Design review of a minibinder against a bacterial MPN domain-containing protein

Target sequence: MVLKLDPDPLQAIVAHAESTYPEECCGLLLGSADSTSNAVVEVKPVENCWSAEPALPSELRQALTAPVESLDKTRRYEIAPEAMLAAMREGRDRNLAIVGIYHSHPDQPAVPSECDRQLAWQHYSYVIVSVERGSAIEGRSWRLDANHQFQPEKILQSSSAEMPSENWERMSMGNGRSVSQKPVPHYPV

Starting binder sequence: SKLTPKEKQVKRERLQKRRAISPIQNLIARYEEKIREGKATPKTLEDLKDKKELLAEVERDLRNIR

Predicted structure:
Amino acid sequence: MVLKLDPDPLQAIVAHAESTYPEECCGLLLGSADSTSNAVVEVKPVENCWSAEPALPSELRQALTAPVESLDKTRRYEIAPEAMLAAMREGRDRNLAIVGIYHSHPDQPAVPSECDRQLAWQHYSYVIVSVERGSAIEGRSWRLDANHQFQPEKILQSSSAEMPSENWERMSMGNGRSVSQKPVPHYPV
Amino acid sequence: SKLTPKEKQVKRERLQKRRAISPIQNLIARYEEKIREGKATPKTLEDLKDKKELLAEVERDLRNIR
Repeated sequence: MVLKLDPDPLQAIVAHAESTYPEECCGLLLGSADSTSNAVVEVKPVENCWSAEPALPSELRQALTAPVESLDKTRRYEIAPEAMLAAMREGRDRNLAIVGIYHSHPDQPAVPSECDRQLAWQHYSYVIVSVERGSAIEGRSWRLDANHQFQPEKILQSSSAEMPSENWERMSMGNGRSVSQKPVPHYPV
Repeated sequence: SKLTPKEKQVKRERLQKRRAISPIQNLIARYEEKIREGKATPKTLEDLKDKKELLAEVERDLRNIR
């Protein structure tokens, strides 16, 4: 499983994540897909519309391991249905589709939560950026397998003779922080 | 698959749009519950109206395949 994510879209995600700290940012990935990969053409930042009110549906509350009252935008995000549908319309006019979602984890690892898994769709790439103390330190991509479990998705850039090959996972090594490359066997809150 | 790239894109878009139905219905149910509990504000009523209109648009779009 591969996500093609060039430097400019990647930087747009990083900038949005850092500027939104200490809250979670979120947005949409517009581009194209084939049977083995998603390719990002444009990043579309959106407003994080998370609210603990009105109360979550019972099914989603059961997926959470923490009380709803303790959840705020520093640990949760929500993309309004209107934003999703508007992006679908905009993409159609440009022959692009939504291929994924990104969001940030302020002061938490770039690892999907159980809530993320419950809400996920197998055709989307899920880019998570860990922002530690206002600086993006790690970006990872995840995609559901046939068993509705997140698996690591490799991030590839289009090659350029003038541009070094950069990988979001290399940022974590530069900051001395290490994140497992294995699938998540137990999803955090 | 015998589908052309365009046909695959249309199929993917339909699936994405259909997935939007349940989140909209859930929001409608949450707002209707607030109304039944006597906790609705004018914003609650406006948002409910907006979500019902959005749901109708999505359902209409899914019937009118292009």

All structures and binding outcomes described here are computed predictions, and none is an experimental measurement.

1. R12K+E13A+A20G is annotated as strongly affinity-reducing in the prediction, compared with the starting design, which remains the baseline. All three edits lie in the binder's first helix. In the baseline, R12 hydrogen-bonds to the backbone of target I98 and H123, E13 forms a salt bridge with target R92, and A20 grazes target L85. The variant cannot be placed reliably on the target. Lysine has fewer hydrogen-bond donors than arginine, alanine cannot form a salt bridge, and glycine tends to loosen helices, so any of the edits may contribute.

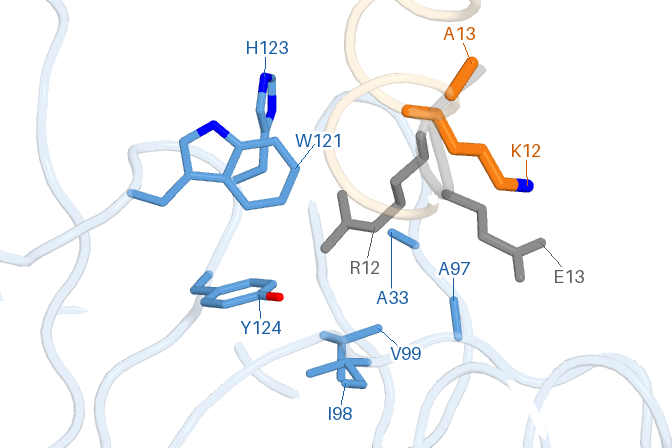
R12K+E13A laid onto the starting pose near target I98, W121 and H123, with old side chains in gray, new ones in orange and target residues in blue. In every panel, a dashed line is a polar contact in that particular model; the text goes by what most predictions agree on, which may be fewer bonds.

2. The predicted outcome of R19I is a less stable complex, so the baseline stands. Binder R19, in the first helix, rests against target W121, and with isoleucine there the model finds no dependable binding arrangement. A hydrophobic residue might seem a natural partner for tryptophan, but a rigid, β-branched side chain may fit this spot less well than a flexible one.

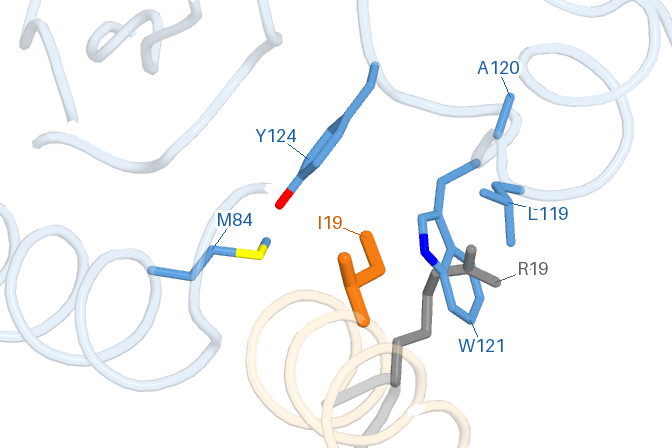
R19I with target L119, A120, W121 and Y124.

3. Relative to the baseline, E13D+K17L+A20L greatly strengthens the modelled association, and the variant becomes the new baseline. On the binder's first helix, D13 keeps the salt bridge with target R92. L17 removes a positive charge from beside that same arginine and lies against target M88. Where A20 only brushes target L85, L20 reaches target P81 and M84. Elsewhere, binder D61 gains a salt bridge with target R89, though binder R60 also nears that like charge, and binder Q16 trades its hydrogen bond to the target I98 backbone for one to target Y124. Better hydrophobic coverage and less repulsion at target R92 are plausible causes, but the edits cannot be credited separately.

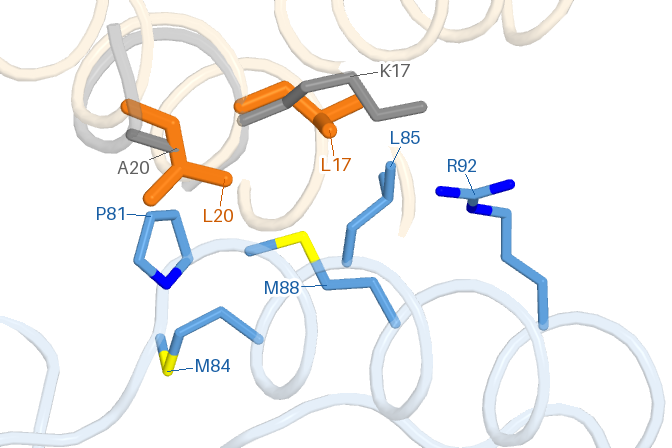
K17L+A20L with target P81, M84, L85, M88 and R92.

4. In silico, L17F+R19N+E57Y should lower affinity sharply, and the edits are dropped. Binder F17 touches target L85 as well as M88, and N19 still meets target W121. On the binder's second helix, Y57 gives up the salt bridge with target R89 and hardly reaches it. The binder shifts, and its L15 and Q16 lose contact with target W121 while its P23 moves against that ring. The lost charge pair and the added aromatic bulk are both candidate explanations.

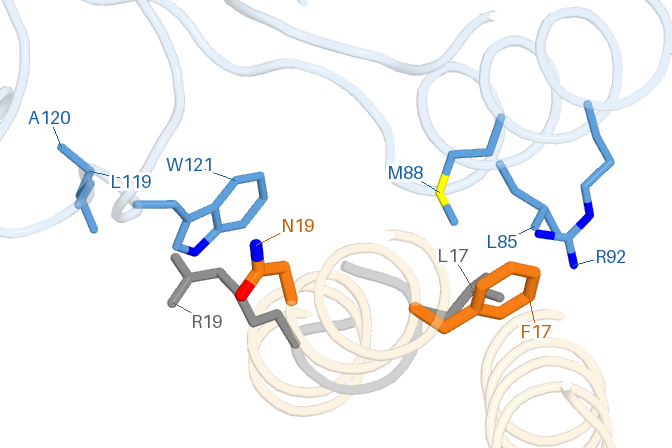
L17F+R19N with target L85, M88, R92 and W121.

5. Our model suggests that R19I, made on the current baseline, hinders recognition of the target, and it is not kept. Binder I19 contacts target W121 just as arginine does, and binder D13 adds contact with target R92. These contacts do not explain the loss, though isoleucine's branched shape or its lower helix propensity could matter.

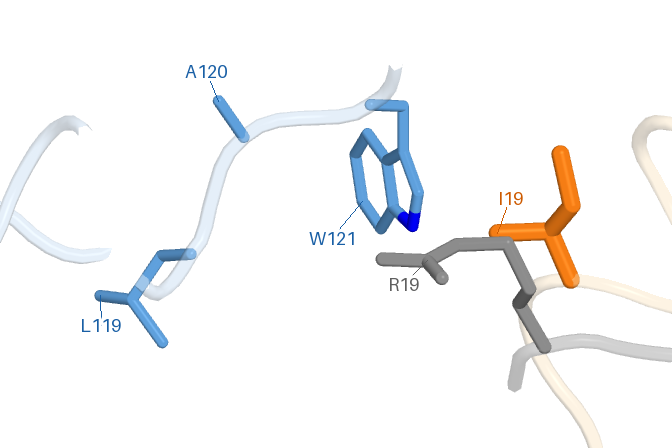
R19I with target L119, A120 and W121.

6. The computed annotation for L54E is strongly affinity-reducing, so leucine stays. Binder L54, on the second helix, sits against target P81 and E82. Glutamate preserves those contacts and even adds a hydrogen bond to the backbone of target E82, but it also brings a negative charge close to that residue's carboxylate. Repulsion and the cost of partly burying a charge probably outweigh the new bond.

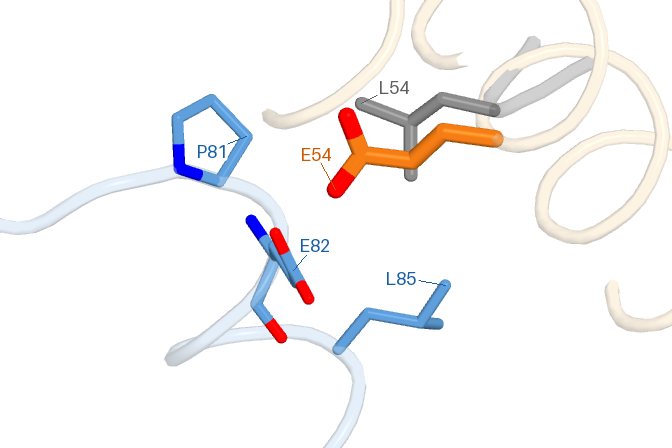
L54E with target P81, E82 and L85.

7. The modelled outcome of K51Y is a severely destabilized complex, and the baseline is unchanged. K51, on the binder's second helix, forms a salt bridge with target E82, whereas tyrosine makes no lasting contact with the target. Together with trial 6, this suggests that target E82 is best met by a positive charge, with no acid close by.

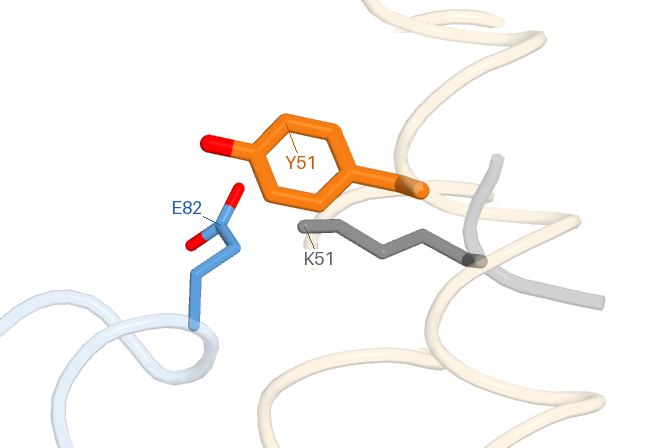
K51Y with target E82.

8. Relative to the baseline, R19A leaves the predicted association about the same, and arginine is retained. Alanine gives up the contact with target W121, while binder L54 picks up contact with target L85. The arginine's contribution therefore seems dispensable in this baseline. By inference, the penalty for R19I comes more from what isoleucine introduces than from the removal of arginine.

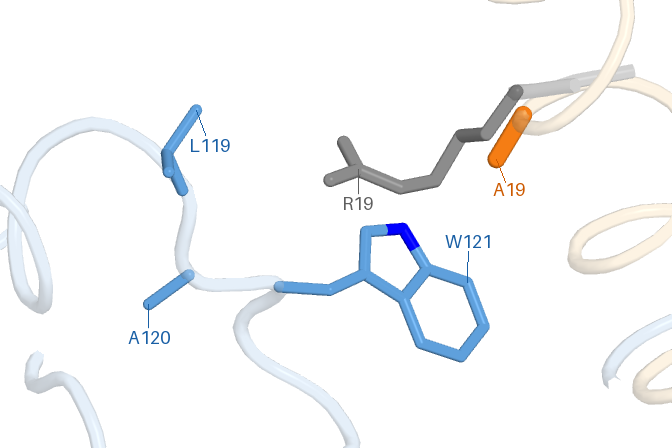
R19A with target L119, A120 and W121.

9. In silico, P23V should raise affinity, and it joins the baseline. Neither proline nor valine at this first-helix position touches the target consistently, so the effect appears indirect. The binder settles into a different pose, in which its Q16 lies against target I98 and hydrogen-bonds to that residue's backbone, and its R19 bonds to the backbone of target L119. Binder R12 loses its bond to the backbone of target H123. Proline lacks the amide hydrogen that a regular helix needs, so replacing it may let this helix sit better on the target.

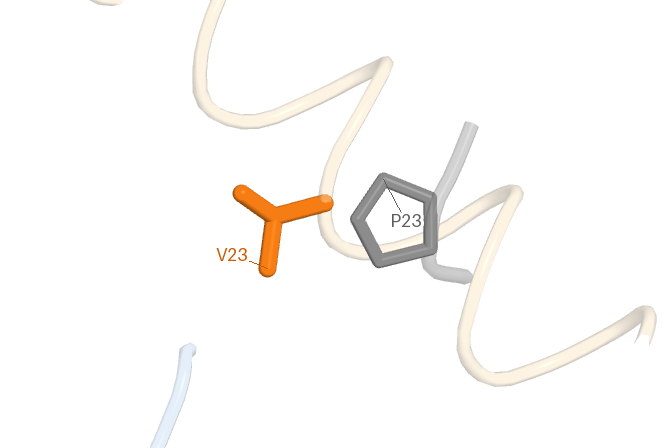
P23V, with no target residue near enough to be drawn.

10. Our model suggests that Q9R has little effect on recognition, and the baseline keeps glutamine. Binder Q9, early in the first helix, touches target N95 and hydrogen-bonds to the backbone of target L96. Arginine keeps the contact and bonds to target N95 instead. Exchanging one polar interaction for another on this target loop looks like an even trade.

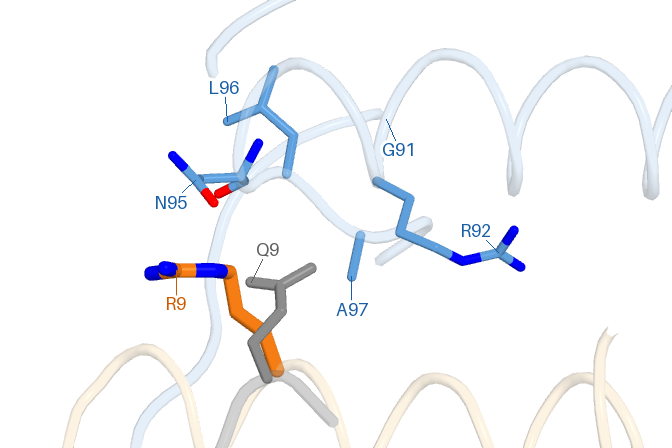
Q9R with target R92, N95, L96 and A97.

11. L20Y carries a predicted annotation of strongly affinity-reducing and is set aside. Binder L20 nestles among target P81, M84, L85 and M88, the nonpolar face of a helix. Tyrosine loses target L85 and the pose moves. Binder Q16 gives up its bond to the target I98 backbone and binder K51 leaves target P81, although binder R12 regains bonds to the backbone of target I98 and H123. The long, flat ring with its polar tip is probably a poor match for a site that accommodates leucine.

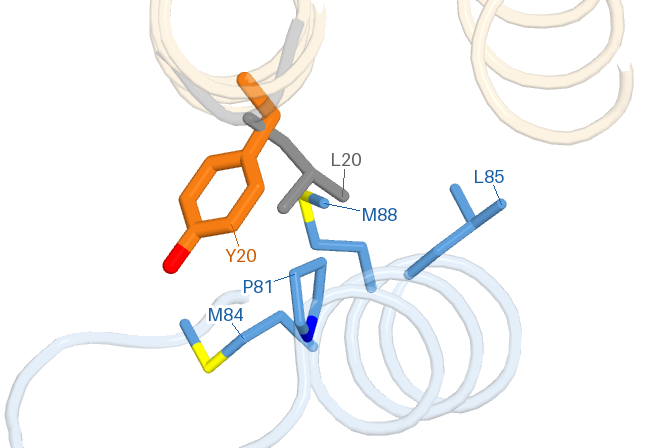
L20Y with target P81, M84, L85 and M88.

12. The expected outcome of R12D+Q16M+L54Q is a far less stable complex, and none of the edits is carried forward. In the baseline, binder R12 touches target A97, and binder Q16 lies among target M88, I98 and W121 while bonding to the I98 backbone. Binder L54 covers target P81 and E82. The variant yields no trustworthy pose to compare. It reverses a charge, removes a hydrogen-bonding amide and makes a nonpolar contact polar, and the trial cannot show which matters most.

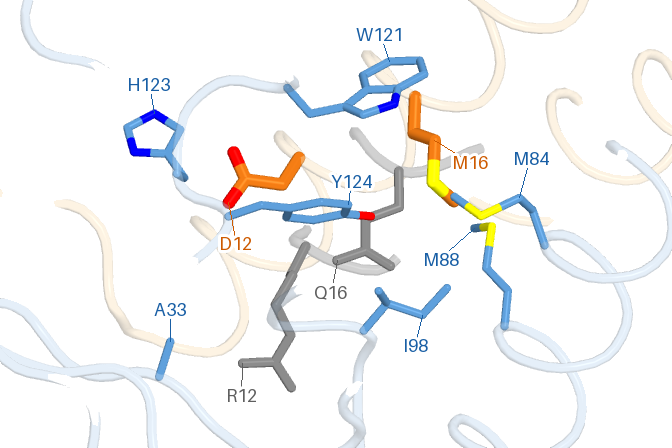
R12D+Q16M with target M88, I98, W121 and H123.

13. Relative to the baseline, Y31M+E33A+K51Y weakens the predicted association and is not adopted. On the binder's first helix, Y31 only skims target P54, M31 has no persistent partner, and position 33 has none before or after. Binder Y51 keeps the contact with target P81 but loses the salt bridge with target E82, and binder E57 comes away from target L85. Trial 7 makes the lost salt bridge the likeliest cause, though the other edits are not tested alone.

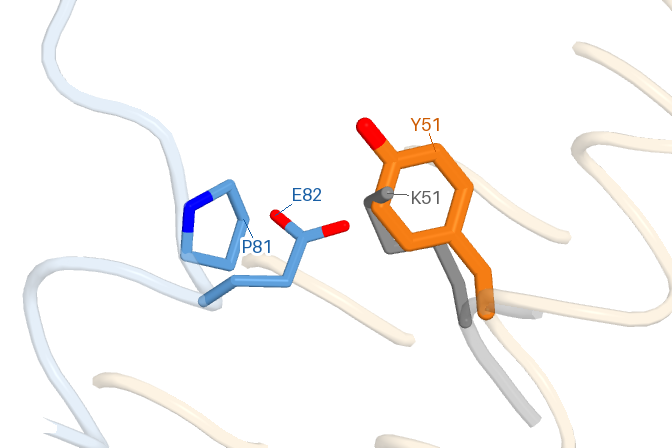
K51Y with target P81 and E82.

14. In silico, R19I should lower affinity on the V23 baseline, so arginine stays. Binder I19 touches target W121 and Y124 but cannot make arginine's hydrogen bond to the backbone of target L119. The pose shifts, bringing binder S22 and V23 against target W121 in place of binder L15, and binder D61 loses its salt bridge with target R92. The new nonpolar contacts apparently do not compensate, and isoleucine fares poorly here as it does in trials 2 and 5.

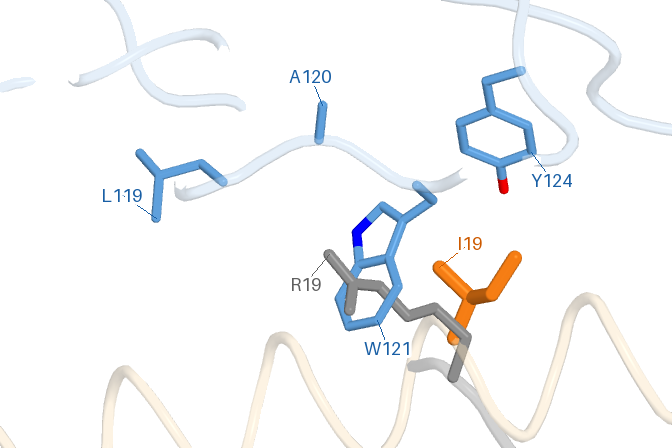
R19I with target L119, A120, W121 and Y124.

15. Our model suggests that D61E enhances recognition of the target, and it enters the baseline. Binder D61, late in the second helix, already forms salt bridges with target R89 and R92. Glutamate keeps them and also lies against target R89. Elsewhere, binder Q9 gains a hydrogen bond to target N95, and binder E57 loses contact with target L85. The extra methylene probably lets the carboxylate reach the arginines more comfortably.

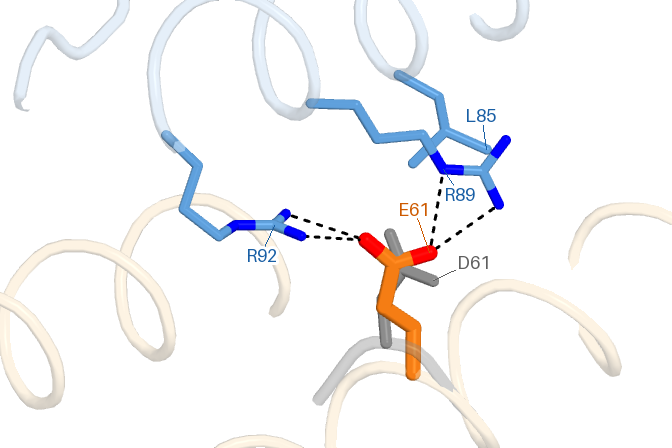
D61E with target L85, R89 and R92.

16. The modelled annotation for E61F is affinity-reducing, and glutamate is retained. Phenylalanine spreads across target L85, R89 and R92 but forfeits the salt bridges. Among other changes, binder K6 comes near the like charge of target R92, binder R12 loses a hydrogen bond to target N95, and binder Q16 loses packing against target I98. Charge pairing appears to be worth more at this position than broader nonpolar contact.

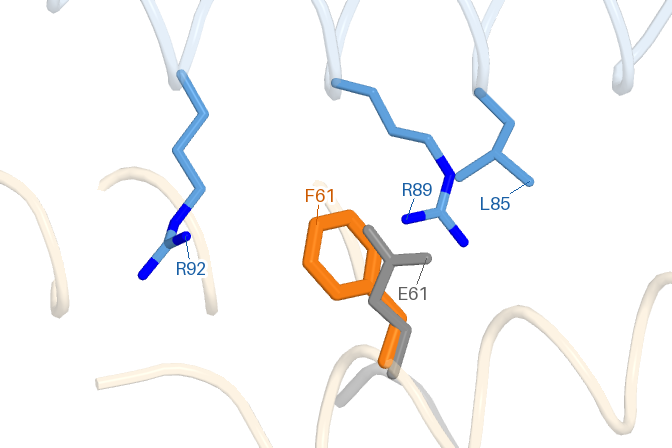
E61F with target L85, R89 and R92.

The best design overall is the baseline set in trial 15, which carries E13D+K17L+A20L+P23V+D61E. It is predicted to bind far better than the starting design, and its interface is modelled with confidence.

Final binder sequence: SKLTPKEKQVKRDRLQLRRLISVIQNLIARYEEKIREGKATPKTLEDLKDKKELLAEVERELRNIR

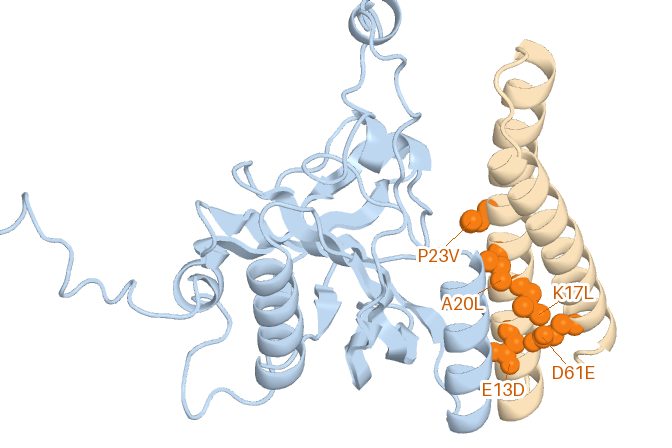
The whole final complex, with the target in pale blue, the binder in pale orange and the side chains of E13D+K17L+A20L+P23V+D61E as orange spheres.

The predictions favor a binder that covers the target's nonpolar helix face, P81, M84, L85 and M88, with aliphatic side chains. Binder L20 is central, supported by I24, L27, L54 and V58. Leucines at binder positions 17 and 20 arrive together with D13 in a large predicted gain, so their separate shares are unknown. Tyrosine at 20 and glutamate at 54 are each strongly disfavored.

Around that patch, the predictions favor complementary charges: binder K51 for target E82, and binder E57 and E61 for the basic patch of target R89 and R92. At binder position 61, glutamate ranks above both aspartate and phenylalanine, and tyrosine at 51 is best avoided. Binder R30 and K34 also pair with target E78 and E53 respectively, though no trial tests them.

Along the first helix, the favored design uses polar side chains Q9, R12, Q16 and R19 to hydrogen-bond with target N95 and the backbone of target I98 and L119, while binder L15 rests on target W121 and H123. Binder position 9 accepts arginine, and position 19 accepts alanine in the one baseline tested but consistently disfavors isoleucine. Binder R12 and Q16 change only within combinations that fare badly, so keeping them is the cautious choice. The predictions also favor valine over proline at binder position 23, where the shape of the helix seems to matter even without a steady contact with the target.